A leucine in a loop of the target, with a tyrosine beside it, sits at the heart of this binding site. The target is an actinomycete protein of peptidase inhibitor family I36, and the binder is a nanobody. Every structure here, and every gain, loss or lack of change, is a computational estimate rather than a measurement.

Target sequence: MASAPGASAAGSAASDEPWPPGNCPQGSFCVWPNWATIPDPAPTEPPSVVTNQDWTGKAPALTYYNYTSRNADLGYLYTLPDGSQRPNTFCVPAHQGNIFYLPVEVTKVTFRDSAC

Starting nanobody: QLQLVESGGGLVQAGGSLRLSCTASGSFYEMGWFRQGPGKEREFVAVIRWFDGITYYVDSVKGRFTISRDNAKNTLYLQMNSLKSEDTAVYYCAAGDDFSGIEGLYWGKGTRVTVSS

Folding the sequences together gives this model.
Amino acid sequence: MASAPGASAAGSAASDEPWPPGNCPQGSFCVWPNWATIPDPAPTEPPSVVTNQDWTGKAPALTYYNYTSRNADLGYLYTLPDGSQRPNTFCVPAHQGNIFYLPVEVTKVTFRDSAC
Amino acid sequence: QLQLVESGGGLVQAGGSLRLSCTASGSFYEMGWFRQGPGKEREFVAVIRWFDGITYYVDSVKGRFTISRDNAKNTLYLQMNSLKSEDTAVYYCAAGDDFSGIEGLYWGKGTRVTVSS
């Protein structure tokens, strides 16, 4: 049986998260339109984005959590004071999460093998 | 370029009130408050969105703190009521043109708030 690329690290660390991942499934990058208390706990509502692969879309966002073993770039649109939007991107390390201080519209999750 | 000057901190007994101010040297920035307690990392407190005035607060201050801004004076306020000892911190004004995360924010020097029992 041929090994799938990237399968060697799957599912290794379930209980050592810096904060409880809430209802984010292990192995997924999660985004919520709800705000969490920083950084713990994650929102109790279902995530609006759950992905274990590169994702593109459009989702209101206030909380994110990377419950994967890979670092990921999170792309979003920020609304400026004049109402126009500006894209931005930042790297979210594996097993880390945070909030946005103002609601944004996430548009992209891109997993990488490199460090942030 | 952007300069932020906080004021209004001080010593207050638990249950008391303080009003913090932050004057910005420019306009058209989103603004919010952060704080850093003894031995802790800097944490988000509150933000007010420029274009519609919607506010967001960390849960520990909801119902006790009120953020507001006077755009004509380029001044951000934080009304702090029912203060608790855990509110003891240096309070920082922050501003930026992308206030969704902490990178790229401008920071004031901070104003100290001490809540005694």

Numbering runs sequentially along each chain, not by an antibody scheme. The central leucine, target Leu102, initially touches binder Glu30, Val47, Arg49, Tyr56 and Phe99. Nearby target strands present Tyr76, Tyr78 and Arg86, and another loop carries Pro81. Each candidate is made from and compared with the baseline, the best design so far.

What happens with Ile102Pro, at a binder isoleucine that has no lasting contact with the target? The substitution is predicted to diminish binding and is dropped. The candidate cannot be placed reliably on the target, so contacts offer no explanation, though proline may restrict the backbone of the binder's loop.

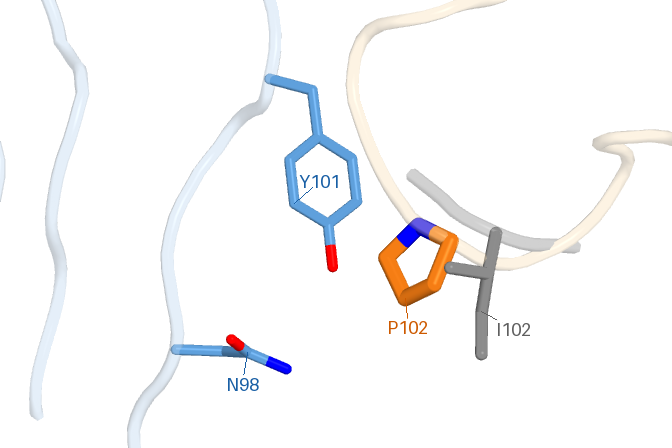
Ile102Pro near target Asn98 and Tyr101, with the old side chain gray, the new one orange and target residues blue. Here and below, any dashes link polar atoms that lie close in one sampled model; a bond that most other predictions lack is treated as absent in the text.

Binder Asp98 lies against target Tyr78 and forms a salt bridge with target Arg86, so what does Asp98Trp do? It is computed to be unfavorable, and aspartate stays. No dependable arrangement emerges; losing the charge pair and adding a bulky ring are both plausible causes.

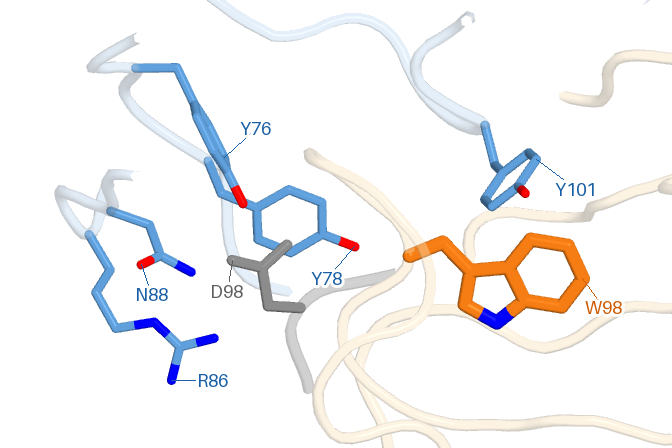
Asp98Trp laid onto the earlier pose, with target Tyr76, Tyr78, Arg86 and Asn88.

How does Glu30Asp fare, shortening a binder side chain that rests on target Leu102? It is predicted to boost binding and becomes the baseline. Asp30 keeps that contact and adds a hydrogen bond to target Tyr78, while binder Phe51 gains target Asp82 and Gly83. The shorter chain probably holds its carboxylate where the tyrosine can reach it.

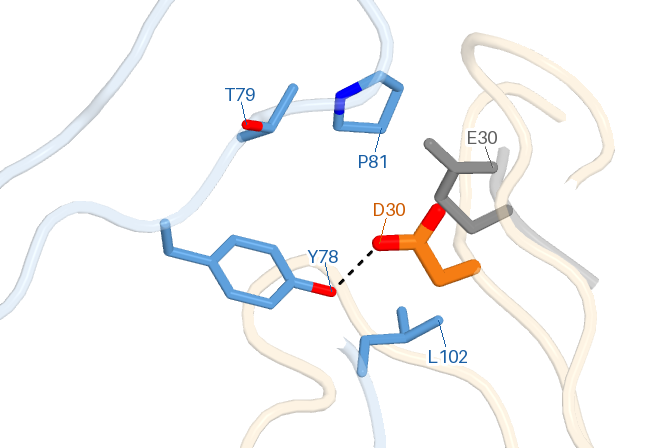
Glu30Asp with target Tyr78, Thr79, Pro81 and Leu102.

What follows from Phe99Val, where the binder's phenylalanine touches target Tyr101 and makes a backbone hydrogen bond to target Tyr78? The result is a large predicted loss, and the baseline stands. The binder shifts, Val99 merely leans on Tyr78, and binder Asp98 loses a hydrogen bond to target Tyr76. A short, branched side chain seems unable to seat the loop as the ring does.

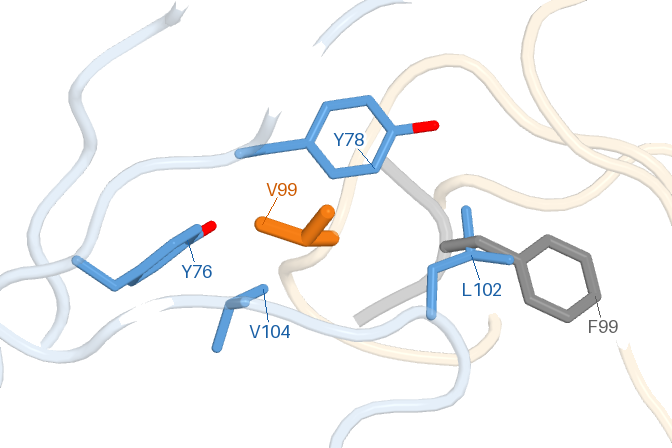
Phe99Val with target Tyr76, Tyr78 and Leu102, the old binder laid onto the new pose.

Binder Asp97 only grazes target Tyr78, Leu80 and Arg86, whereas binder Asp98 hydrogen-bonds to target Tyr76 and Asn88, touches Tyr78 and pairs with Arg86. What if Asp97Tyr and Asp98Leu come together? The candidate is predicted to bind far worse and is set aside. Its placement is uncertain. Leucine cannot reproduce those polar links, but either substitution could contribute.

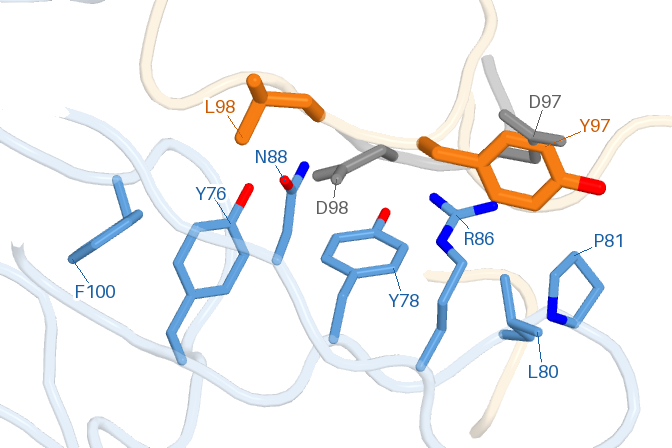
Asp97Tyr and Asp98Leu laid onto the earlier pose, with target Tyr76, Tyr78, Arg86 and Asn88.

Binder Ser100 hydrogen-bonds to target Tyr76 and nestles among Tyr76, Tyr78 and Phe100, while binder Gly101 hardly reaches target Tyr101. What do Ser100Ala and Gly101Arg bring? They are predicted to stabilize the complex, and both are carried forward. Ala100 gives up Tyr76, keeps the other rings and shares a backbone hydrogen bond with target Tyr101. Arg101 lies against target Tyr76, Phe90 and Phe100. Arginine's long chain and flat, charged tip suit aromatic surfaces, although the credit belongs to the pair.

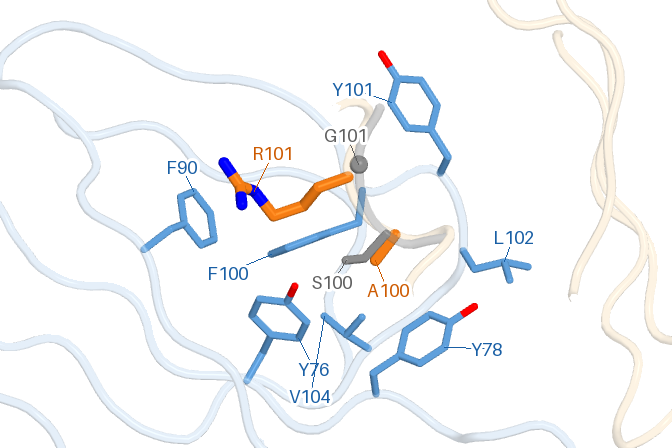
Ser100Ala and Gly101Arg with target Tyr76, Tyr78, Phe90, Phe100 and Tyr101.

What about Asp30Glu with Phe51Leu, when binder Asp30 engages target Tyr78 and Leu102, and binder Phe51 covers target Thr79, Pro81, Asp82 and Gly83? This pair is computed to be strongly unfavorable and is not kept. In a shifted pose, Glu30 bonds to Tyr78 and forms a salt bridge with target Arg86, but Leu51 has no stable contact. Undoing the earlier shortening and uncovering the Pro81 loop may both carry a cost.

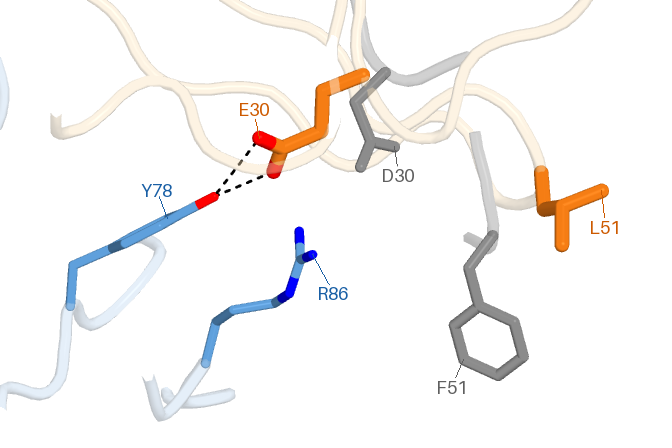
Asp30Glu and Phe51Leu with target Tyr78 and Arg86, the old binder laid onto the new pose.

Binder Phe99 meets target Tyr78, Tyr101 and Leu102, and binder Ala100 meets target Tyr78, Phe100 and Tyr101. How does the complex respond to Phe99Ile plus Ala100Asp? Binding is predicted to diminish sharply, so the baseline holds. There is no trustworthy structure to inspect, but removing a ring while pushing a charge among nonpolar groups is plausibly costly.

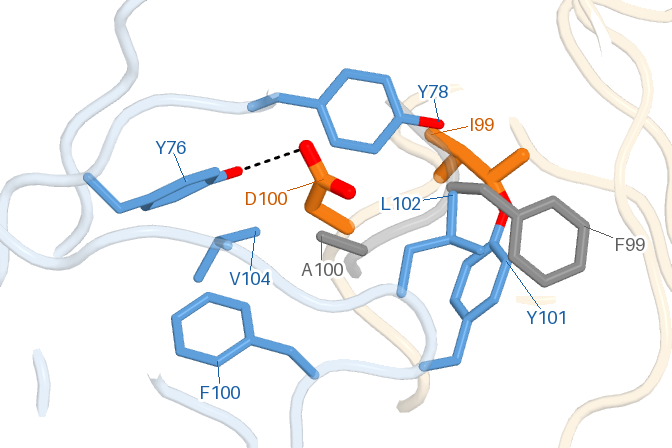
Phe99Ile and Ala100Asp with target Tyr78, Phe100, Tyr101 and Leu102.

With binder Arg101 lying on target Tyr76, Phe90 and Phe100, what is the effect of Arg101Gln? A predicted loss leaves arginine in place. Gln101 still touches Tyr76 and Phe90 but no longer Phe100, suggesting that arginine's reach, or the attraction of its positive charge to aromatic rings, matters here.

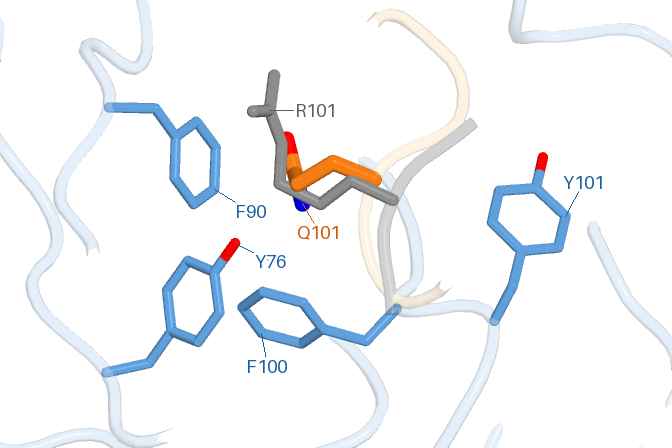
Arg101Gln with target Tyr76, Phe90, Phe100 and Tyr101.

Binder Arg49 rests on target Leu102, and binder Ala100 tucks against target Tyr78 and Phe100. Where do Arg49Asp and Ala100Leu lead? They are predicted to destabilize the complex greatly, and neither is retained. The candidate has no reliable pose. Aspartate may be too short and polar for Leu102, leucine may crowd the alanine's niche, or both.

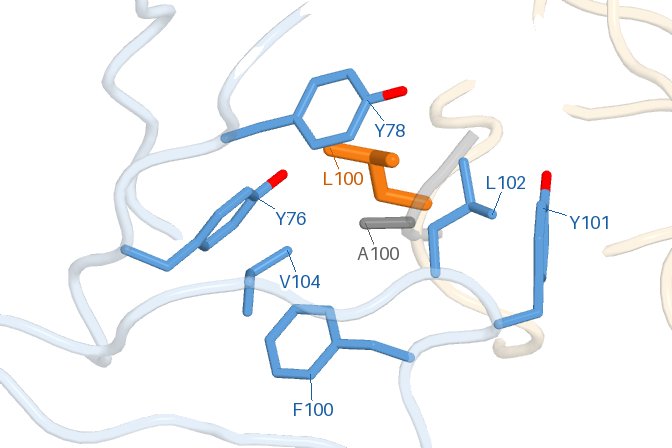
Ala100Leu with target Tyr76, Tyr78, Phe100 and Leu102.

What does Phe99Ile do alone, replacing the binder residue that touches target Tyr101 and Leu102 and bonds to Tyr78? This candidate is predicted to bind worse, so phenylalanine remains. Ile99 retains only Leu102. Like valine, isoleucine branches next to the backbone and loses the hydrogen bond, so hydrophobicity alone appears insufficient.

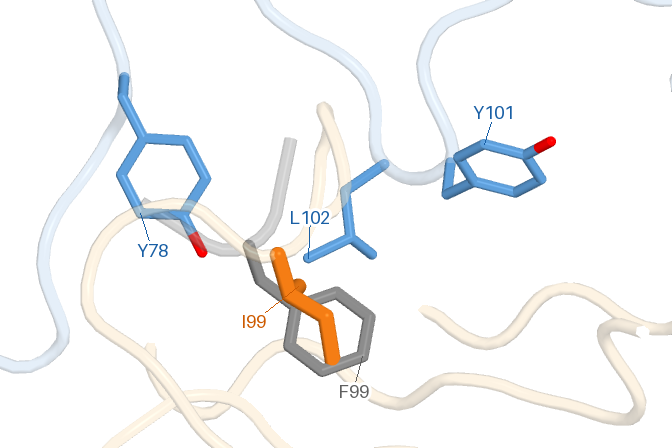
Phe99Ile with target Tyr78, Tyr101 and Leu102.

Binder Tyr29 just brushes target Pro81, so what comes of Tyr29Trp? The substitution is computed to be about neutral, and the baseline keeps tyrosine. Trp29 touches Pro81 just as lightly, although binder Asp97 gains a salt bridge with target Arg86. Both rings probably lie too far out to contribute much.

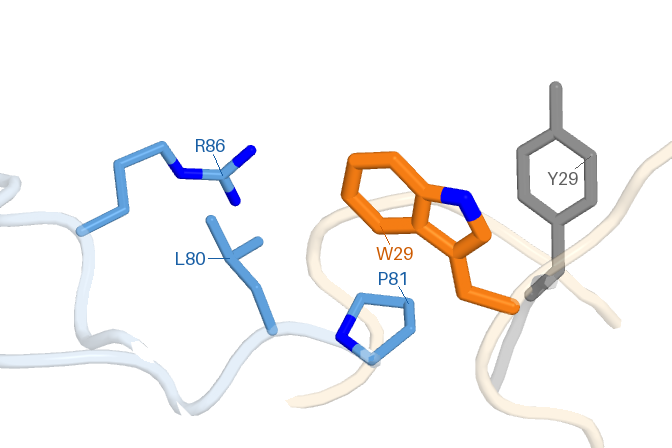
Tyr29Trp with target Leu80, Pro81 and Arg86.

How does Ala100Gln turn out, given that the binder's alanine fits against target Tyr78 and Phe100 and bonds to the backbone of Tyr101? It brings a large predicted loss and is discarded. Gln100 reaches target Tyr76, Phe90 and Phe100 and hydrogen-bonds to the target backbone at Ile99 and Tyr101. However, the binder moves, and its Phe34, Trp50 and Phe51 each lose a contact. The longer side chain seems to find room only by displacing the rest of the interface.

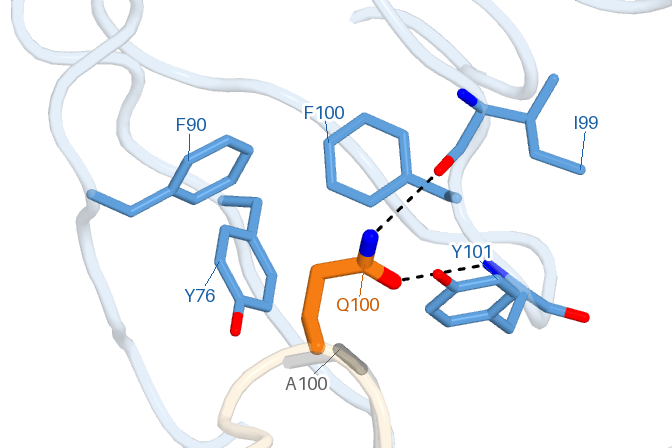
Ala100Gln with target Tyr76, Phe90, Ile99 and Phe100, the old binder laid onto the new pose.

What of Trp50Leu, where the binder's tryptophan sits on target Pro81? The candidate is predicted to bind better and becomes the baseline. Leu50 also sits on Pro81, while binder Phe34 loses contact with target Tyr101. These contacts do not explain the result; perhaps the smaller side chain is easier to accommodate.

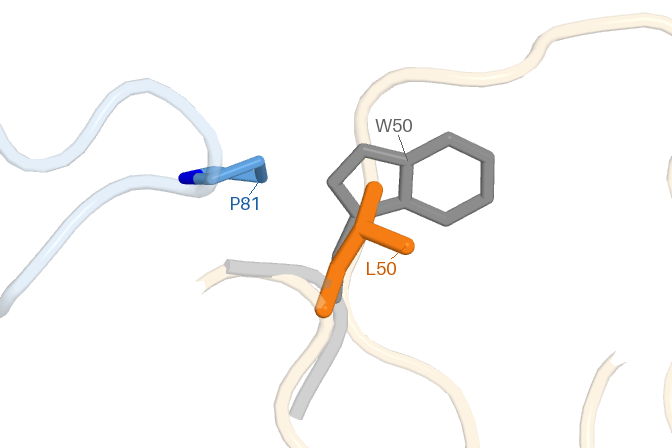
Trp50Leu with target Pro81.

Binder Asp97 now makes a backbone hydrogen bond to target Arg86, so what does Asp97Phe change? It is computed to be highly unfavorable, and aspartate is retained. The hydrogen bond survives, but binder Leu50 leaves target Pro81, and binder Phe51 trades target Asp82 and Gly83 for Leu80. A ring here may disturb that packing and remove an attraction to Arg86, which would also fit the earlier candidate containing Asp97Tyr.

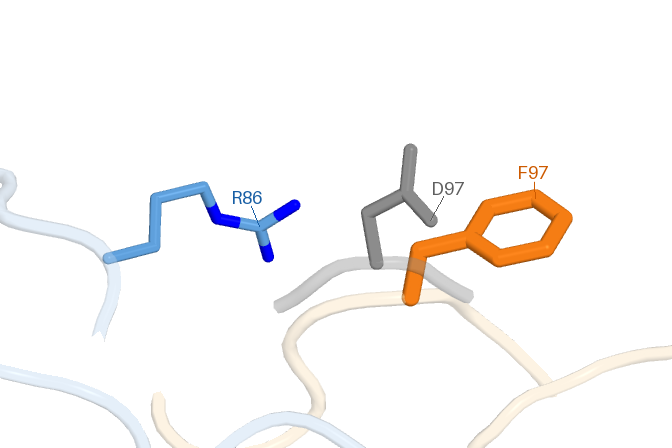
Asp97Phe with target Arg86.

Binder Val47 touches target Leu102, and binder Phe51 spans target Thr79, Pro81, Asp82 and Gly83. What results from Val47Met with Phe51His? The pair is predicted to diminish binding greatly, leaving the baseline unchanged. Met47 keeps Leu102, but binder Asp30 and Arg49 lose it, and His51 no longer reaches Asp82. Methionine may crowd its neighbors, and the more polar histidine may cover the loop less well; their effects cannot be separated.

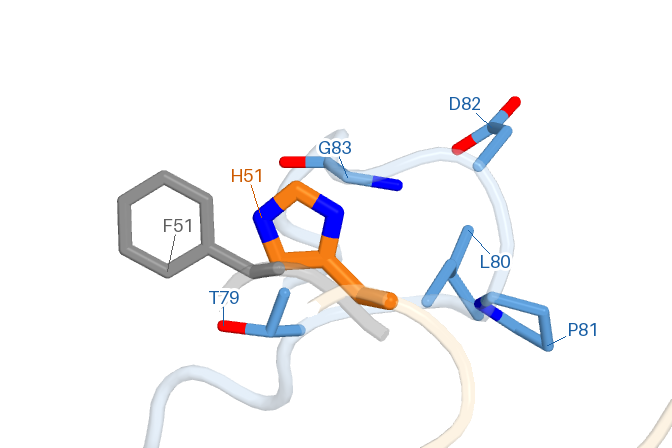
Phe51His with target Thr79, Pro81, Asp82 and Gly83.

The best design overall carries Glu30Asp, Trp50Leu, Ser100Ala and Gly101Arg. Its interface is modelled with confidence, and it is predicted to bind far better than the start.

Final nanobody: QLQLVESGGGLVQAGGSLRLSCTASGSFYDMGWFRQGPGKEREFVAVIRLFDGITYYVDSVKGRFTISRDNAKNTLYLQMNSLKSEDTAVYYCAAGDDFARIEGLYWGKGTRVTVSS

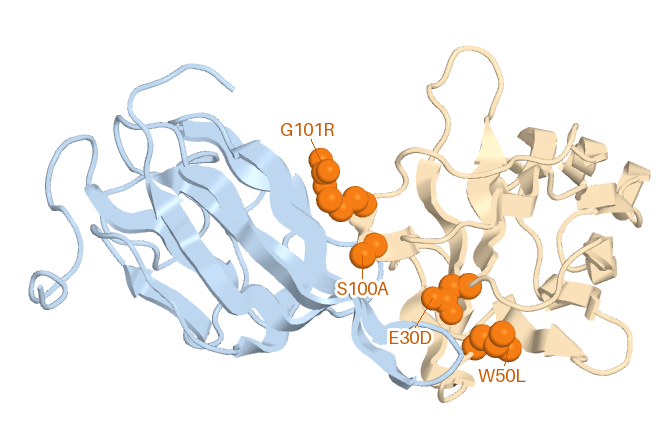
The whole final complex, with the target pale blue, the binder pale orange and side chains that differ from the start as orange spheres.

The predictions favor a binder whose residues 97 to 101 carry much of the interface. They favor aspartates at 97 and 98 beside target Arg86, with Asp98 also bonding to target Tyr76 and Asn88. Next come phenylalanine at 99 against target Tyr101, a small residue such as alanine at 100 where the backbones meet, and arginine at 101 across target Tyr76, Phe90 and Phe100.

Around this core, the predictions prefer a short acid at binder position 30 for target Tyr78, and leucine at 50 with phenylalanine at 51 over the target's Pro81 loop, while binder Val47, Arg49 and Tyr56 surround target Leu102. In the binder, they disfavor aromatic replacements for Asp97 or Asp98, valine or isoleucine at 99, longer side chains at 100 and proline at 102. New contacts that come with a shifted pose deserve caution, since each such candidate here is predicted to bind far worse.